Client: What are we starting with, and how does it sit?

The target, a DUF4936 family protein from Leeia: MSLSLYVYYKVAPTEQAALWPAVQQLQACLTALCQRFELQHRCDDASTWMECYLGITDRDAFQQHMQAALQSIPQPWPARHEEWFTPLDFPQQR

The starting 94-residue minibinder: MNFEEQIEEIIEFLEENIKKIKELKSQIKQFFTLLNMAKANENNPEMQRRLIKSLKRLAEVLLDQYEDEEIQEFLEEIEEKIEELEEIFEEETQ

Computed backbone of the complex, before any changes:
């Protein structure tokens, strides 16, 4: 099963320079547990960031390792909003 | 030297230097986590390959984030040892 995790939060402009490298470290730590990751911001709000993790096969392992990585990175993290998705497979069956 | 022996070599190198480079204490913990995961996955070459990629990416990210010469030299040595680990992995899985 291939899962996607989207994590978004608001980052005060004064905190963005410090948070950017922390997200790079976080995503490097998670490389083995997903196929692809990105860091984006909302088109009409550069202060709303979104981490994207695609191709996750083990949700519990991913969450456990993300939690451990977040704790090990010396950075105050904003409150993280998580949204888990699975592929939309429109059924042909009854 | 085999794959597990190289992992232990990297772990020992990190243990010897963790007290000398205090700025990287938490990042060294991240390397420990990834190395121990690679050791724990002795019968899963695909996971080991992805963990090697994670180790390489983490080293690259940290090299971009730290400008101090002593830190750079330490990270470059870690990167070299990870490259040796990758070479051993490729030889063993051919």
């Amino acid at each position: 099963m291939s899962l996607s995790l989207y994590v978004y939060y608001k980052v005060a402009p004064t905190e963005q320079a410090a948070l950017w490298p922390a997200v790079q470290q976080l995503q490097a730590c998670l490389t083995a547990l997903c196929q692809r990751f990105e860091l984006q911001h909302r088109c009409d709000d550069a202060s709303t960031w979104m981490e994207c993790y695609l191709g996750i096969t083990d949700r519990d392992a991913f969450q456990q390792h993300m939690q451990a990585a977040l704790q090990s990175i010396p950075q105050p993290w904003p409150a993280r909003h998580e949204e888990w998705f699975t592929p939309l497979d429109f059924p042909q069956q009854r | 030297m085999n794959f597990e022996e190289q992992i232990e070599e990297i772990i020992e190198f990190l243990e010897e230097n963790i007290k000398k480079i205090k700025e990287l204490k938490s990042q060294i913990k991240q390397f420990f986590t990834l190395l121990n995961m690679a050791k724990a996955n002795e019968n899963n070459p695909e996971m080991q390959r992805r963990l090697i990629k994670s180790l390489k990416r983490l080293a690259e990210v940290l090299l971009d984030q730290y400008e101090d010469e002593e830190i750079q030299e330490f990270l470059e040595e870690i990167e070299e040892k990870i490259e040796e680990l990758e070479e051993i992995f490729e030889e063993e899985t051919q």

Consultant: The binder's second and third helices lie against the target's helical stretch from P21 to A32, also reaching target F37, H65 and S72. All structures and binding effects here are computed estimates that only experiments could confirm.

Client: What does T33L/L51F, written as T33->L/L51->F, change in the binder?

Consultant: Binder T33 grazes target H65, and L51 rests on target A32. The pair is predicted to stabilize the complex and becomes the current lead. Binder L33 now packs against H65, while F51 stays on A32. Larger nonpolar side chains probably fill space better here, though either swap could be responsible.

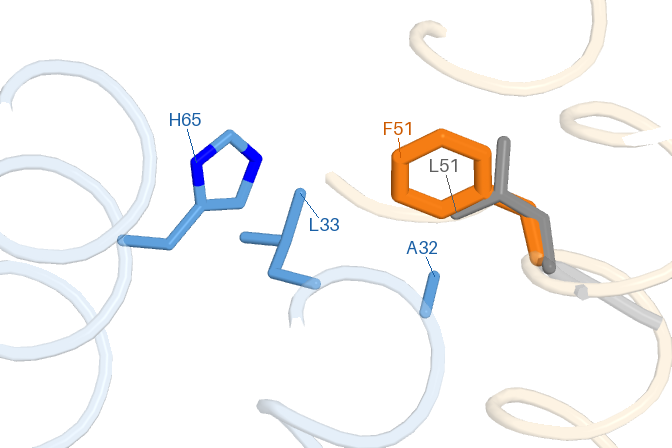
L51->F near target A32, L33 and H65, with the old side chain gray, the new one orange and target residues blue. Only one of the repeated predictions is pictured each time, with dashes for its possible hydrogen bonds; the text goes by what most predictions agree on, which may be fewer bonds.

Client: And S54->D/Q65->S?

Consultant: Binder S54 hydrogen-bonds to the target's A28 backbone, and Q65 to its P21 backbone and Q25. This design is predicted to destabilize the complex greatly, with no reliable pose. Aspartate cannot donate serine's hydrogen bond, and serine may lack glutamine's reach.

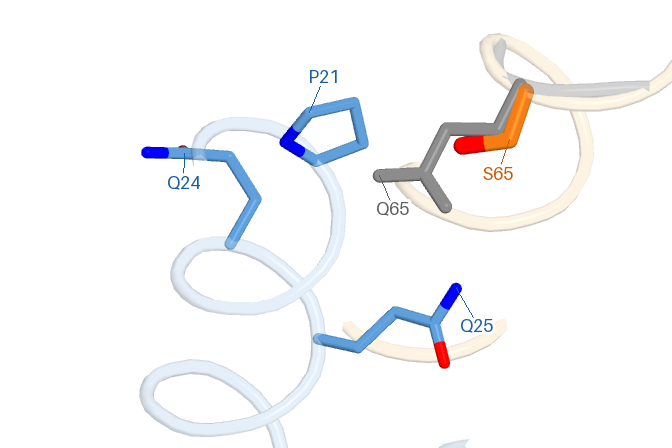
Q65->S laid onto the earlier pose, near target P21, Q24 and Q25.

Client: What about L62->I?

Consultant: Binder L62 leans on target Q25. Strong destabilization is predicted. I62 makes no lasting contact, and binder S26 and Q30 stop packing against target S72. Branching nearer the backbone may suit this spot poorly.

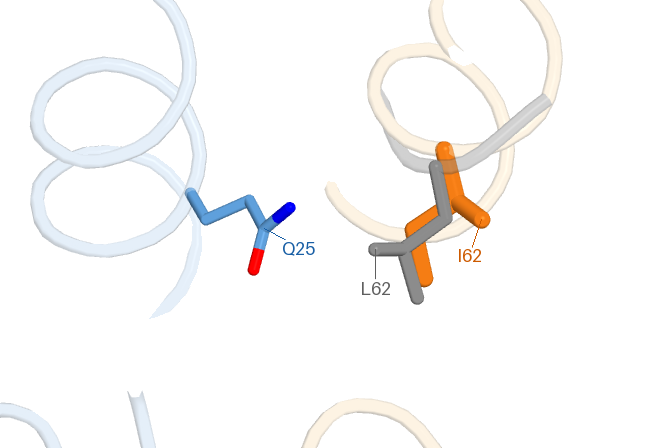
L62->I beside target Q25.

Client: How does M37->A/R57->M fare?

Consultant: Binder M37 touches target H65, while R57 lies over target A28 and F37 and hydrogen-bonds to T31. These swaps are predicted to stabilize the complex, so both join the current lead. A37 hardly reaches H65, but M57 covers A28, T31 and F37. That largely nonpolar patch may prefer an uncharged chain, although the swaps' contributions cannot be separated.

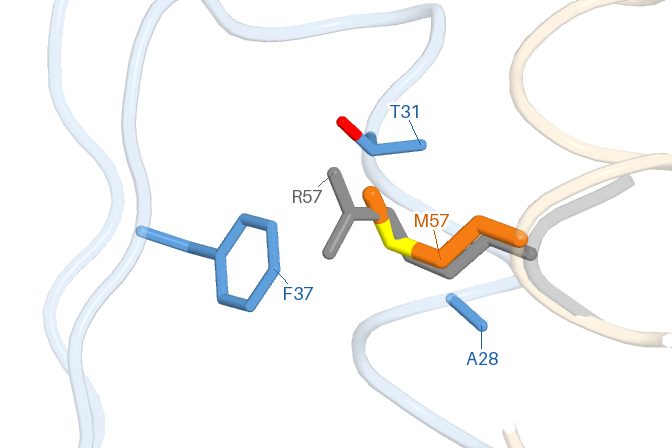
R57->M with target A28, T31 and F37.

Client: What happens with Q30->L/L34->H?

Consultant: Both binder residues touch target C29, and Q30 also hydrogen-bonds to target Q25. The complex is predicted to be heavily destabilized. L30 spreads across target C29, A69, S72 and I73, H34 bonds to the C29 backbone, and binder F51 loses target L33. Burying a polar histidine may cost more than its bond returns.

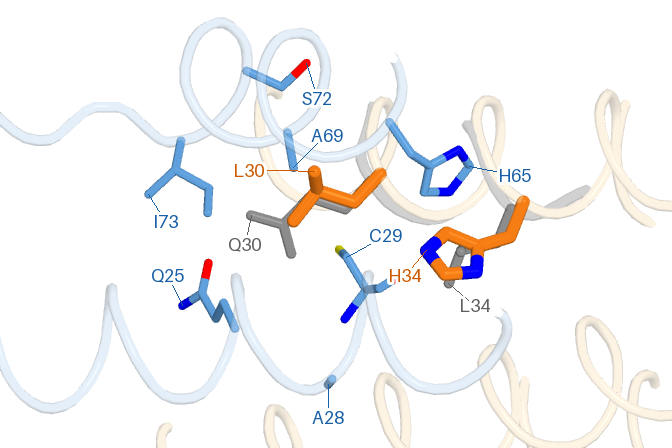
Q30->L/L34->H among target Q25, C29, A69, S72 and I73.

Client: And S26->D/K29->Y?

Consultant: Binder S26 sits against target P74, and K29 brushes target S72. The prediction is substantial destabilization. The new residues make much the same contacts, which leaves the loss unexplained.

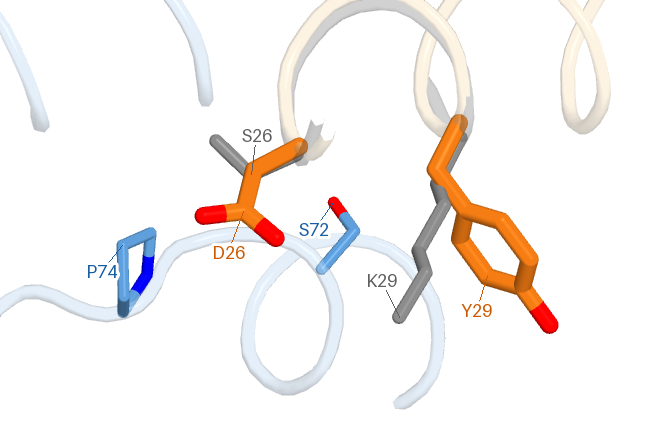
S26->D/K29->Y near target S72 and P74.

Client: What does Q30->L do alone?

Consultant: It again replaces the glutamine touching target Q25 and C29. This is predicted to stabilize the complex, and the current lead takes it on. L30 nestles among target C29, A69, S72 and I73, and binder S26 gains a hydrogen bond to the S72 backbone. Leucine seems to suit this mostly nonpolar pocket, which points to L34->H as the problem in the earlier pair.

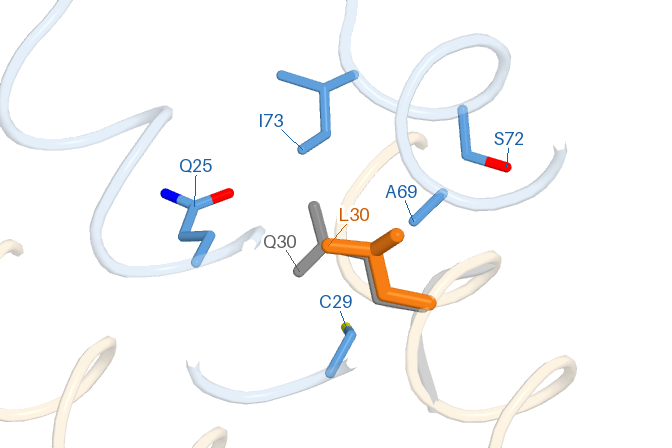
Q30->L among target Q25, C29, A69, S72 and I73.

Client: How about R50->L/L58->F?

Consultant: Binder R50 contacts target A32, and L58 fits against target Q25, A28 and C29. Together the swaps are predicted to destabilize the complex severely. No dependable pose emerges; perhaps the ring crowds the target helix, or arginine is missed.

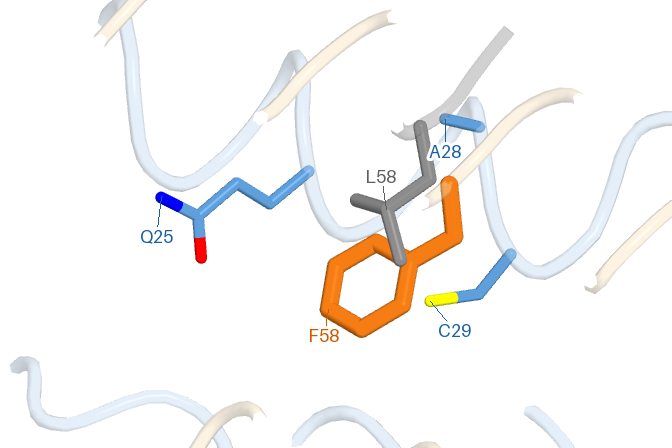
L58->F against target Q25, A28 and C29.

Client: And L58->D/Q65->W?

Consultant: That replaces the same leucine, along with the glutamine bonded to target P21 and Q25. Sharp destabilization is predicted, and the binder's placement is uncertain. Burying a charge at 58 is probably costly, and tryptophan is unlikely to reproduce glutamine's bonds.

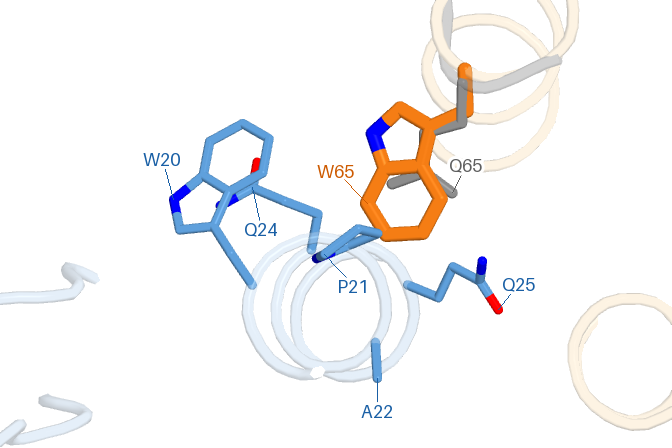
Q65->W laid onto the earlier pose, near target W20, P21, Q24 and Q25.

Client: What comes of M57->Q/V61->M?

Consultant: Binder M57 covers target A28, T31 and F37, and V61 meets target Q24 and Q25. The design is predicted to destabilize the complex considerably. Q57 hydrogen-bonds to T31 but gives up A28 and F37. M61 extends to A28, while binder L58 loses target C29. Extra polar bonds apparently fail to offset the lost packing.

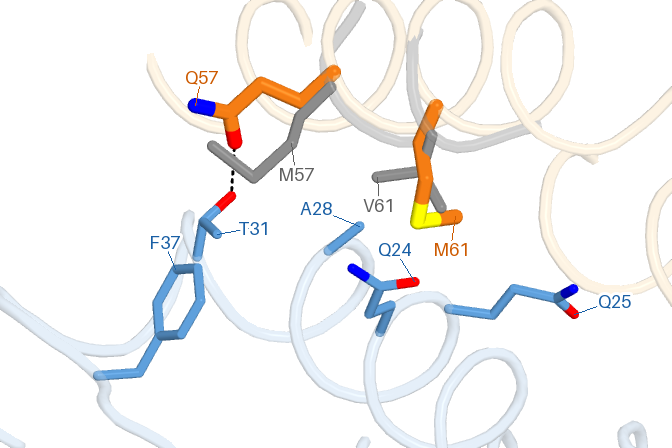
M57->Q/V61->M with target Q24, Q25, A28, T31 and F37.

Client: What about Q27->F/A37->I?

Consultant: Binder Q27 hydrogen-bonds to target Q25, and A37 only skims target H65. Here the complex is predicted to be destabilized. I37 does pack against H65, but F27 finds no stable partner, so the missing bond to Q25 is a plausible cause.

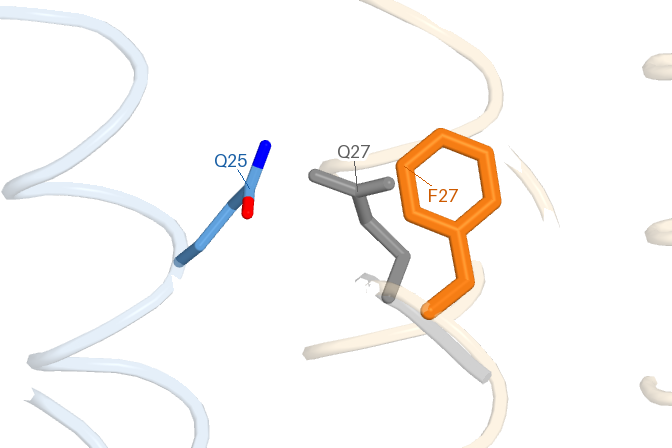
Q27->F beside target Q25.

Client: And S26->R/Q65->F?

Consultant: Binder S26 bonds to the target's S72 backbone and touches P74, while Q65 bonds to target P21 and Q25. Destabilization is the predicted result. R26 bonds to the target's Q71 backbone instead, and F65 keeps only the packing on P21. Binder Q27 also lets go of Q25, so lost bonds around that residue may be to blame.

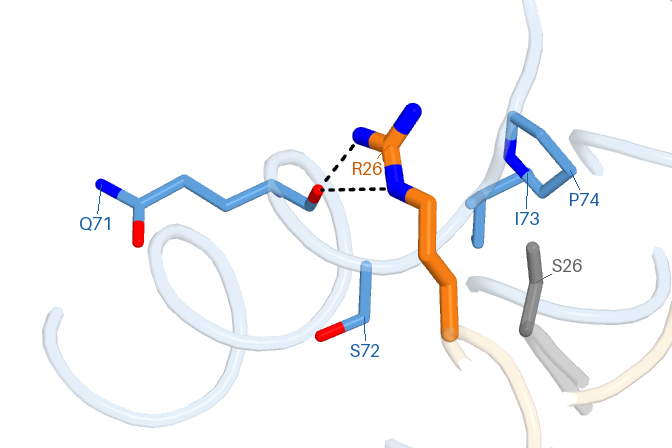
S26->R near target Q71, S72, I73 and P74.

Client: How does L30->Y/M57->F do?

Consultant: Binder L30 occupies the pocket by target C29 and I73, and M57 the patch by target F37. The swaps are predicted to destabilize the complex drastically, leaving no trustworthy pose. Either ring may be too bulky for its site.

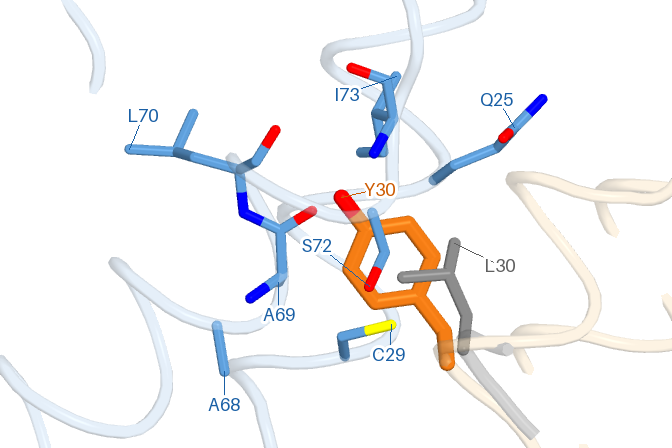
L30->Y laid onto the earlier pose, among target C29, A69, S72 and I73.

Client: And L30->A/Q65->G?

Consultant: These replace that pocket leucine and the glutamine on target P21 and Q25. A large destabilization is predicted, without a settled arrangement. Alanine would probably leave a cavity, while glycine drops the side-chain bonds and may loosen the helix.

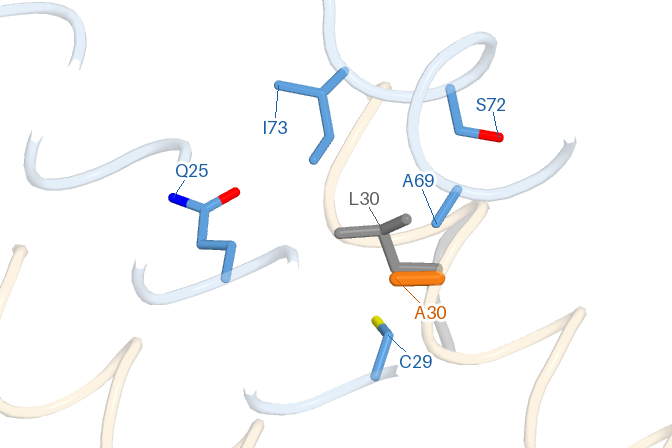
L30->A laid onto the earlier pose, among target C29, A69, S72 and I73.

Client: What about A37->R/F51->I?

Consultant: Binder A37 lies just off target H65, and F51 rests on target A32 and L33. The complex is predicted to be deeply destabilized, and the pose is unresolved. Arginine may fit badly beside H65, or isoleucine may cover too little.

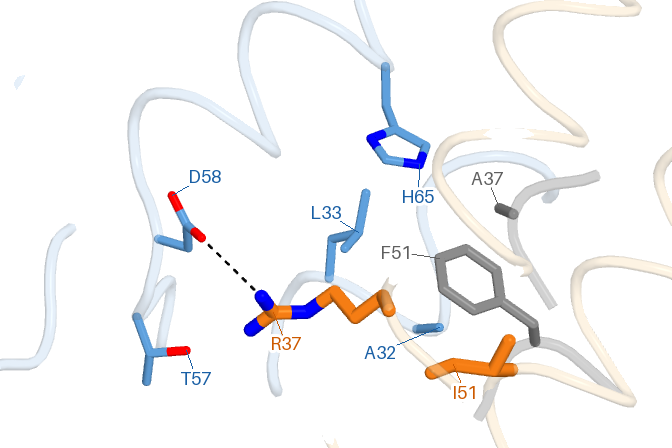
A37->R/F51->I near target A32, L33 and H65.

Client: And L34->F/Q65->A?

Consultant: Binder L34 presses on target C29, and Q65 bonds to target P21 and Q25. This pair is predicted to destabilize the complex markedly, with no credible pose. A ring at 34 may crowd C29, and alanine cannot supply glutamine's bonds.

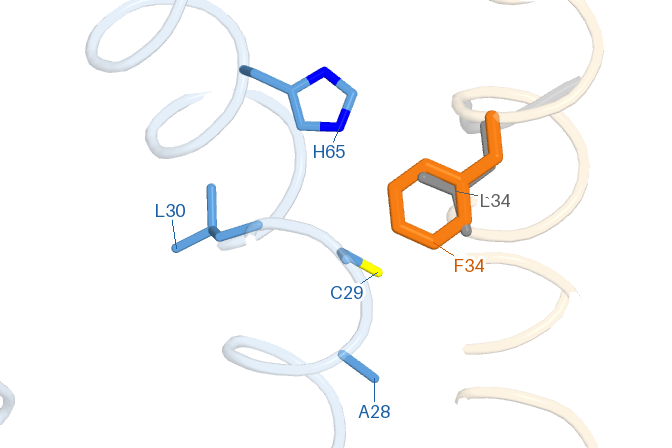
L34->F laid onto the earlier pose, near target A28, C29, L30 and H65.

Client: Which design comes out best overall?

Consultant: The one carrying Q30->L/T33->L/M37->A/L51->F/R57->M. It is predicted to stabilize the complex greatly relative to the start, with a confidently modelled interface.

Its sequence: MNFEEQIEEIIEFLEENIKKIKELKSQIKLFFLLLNAAKANENNPEMQRRFIKSLKMLAEVLLDQYEDEEIQEFLEEIEEKIEELEEIFEEETQ

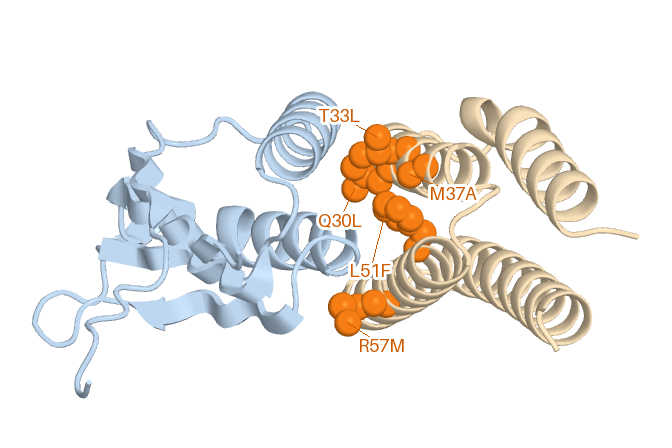
The final complex, target pale blue and binder pale orange, with changed side chains as orange spheres.

Client: So what does this target want from a binder?

Consultant: The predictions favor a snug nonpolar center: binder L30, L34 and L58 around target C29, binder L33 on target H65, A68 and A69, F51 on target A32 and L33, and M57 on target A28, T31 and F37. Binder V61 and L62 cover target Q25. They also favor neutral hydrogen bonders, with binder S26 and S54 on the target backbone, Q27 on target Q25, and Q65 on target P21 and Q25.

They disfavor isoleucine at binder position 62 and histidine at 34. Rings at 30, 34 or 58, aspartate at 26, 54 or 58, and replacing Q27 or Q65 also look best avoided, though that evidence comes only from paired swaps.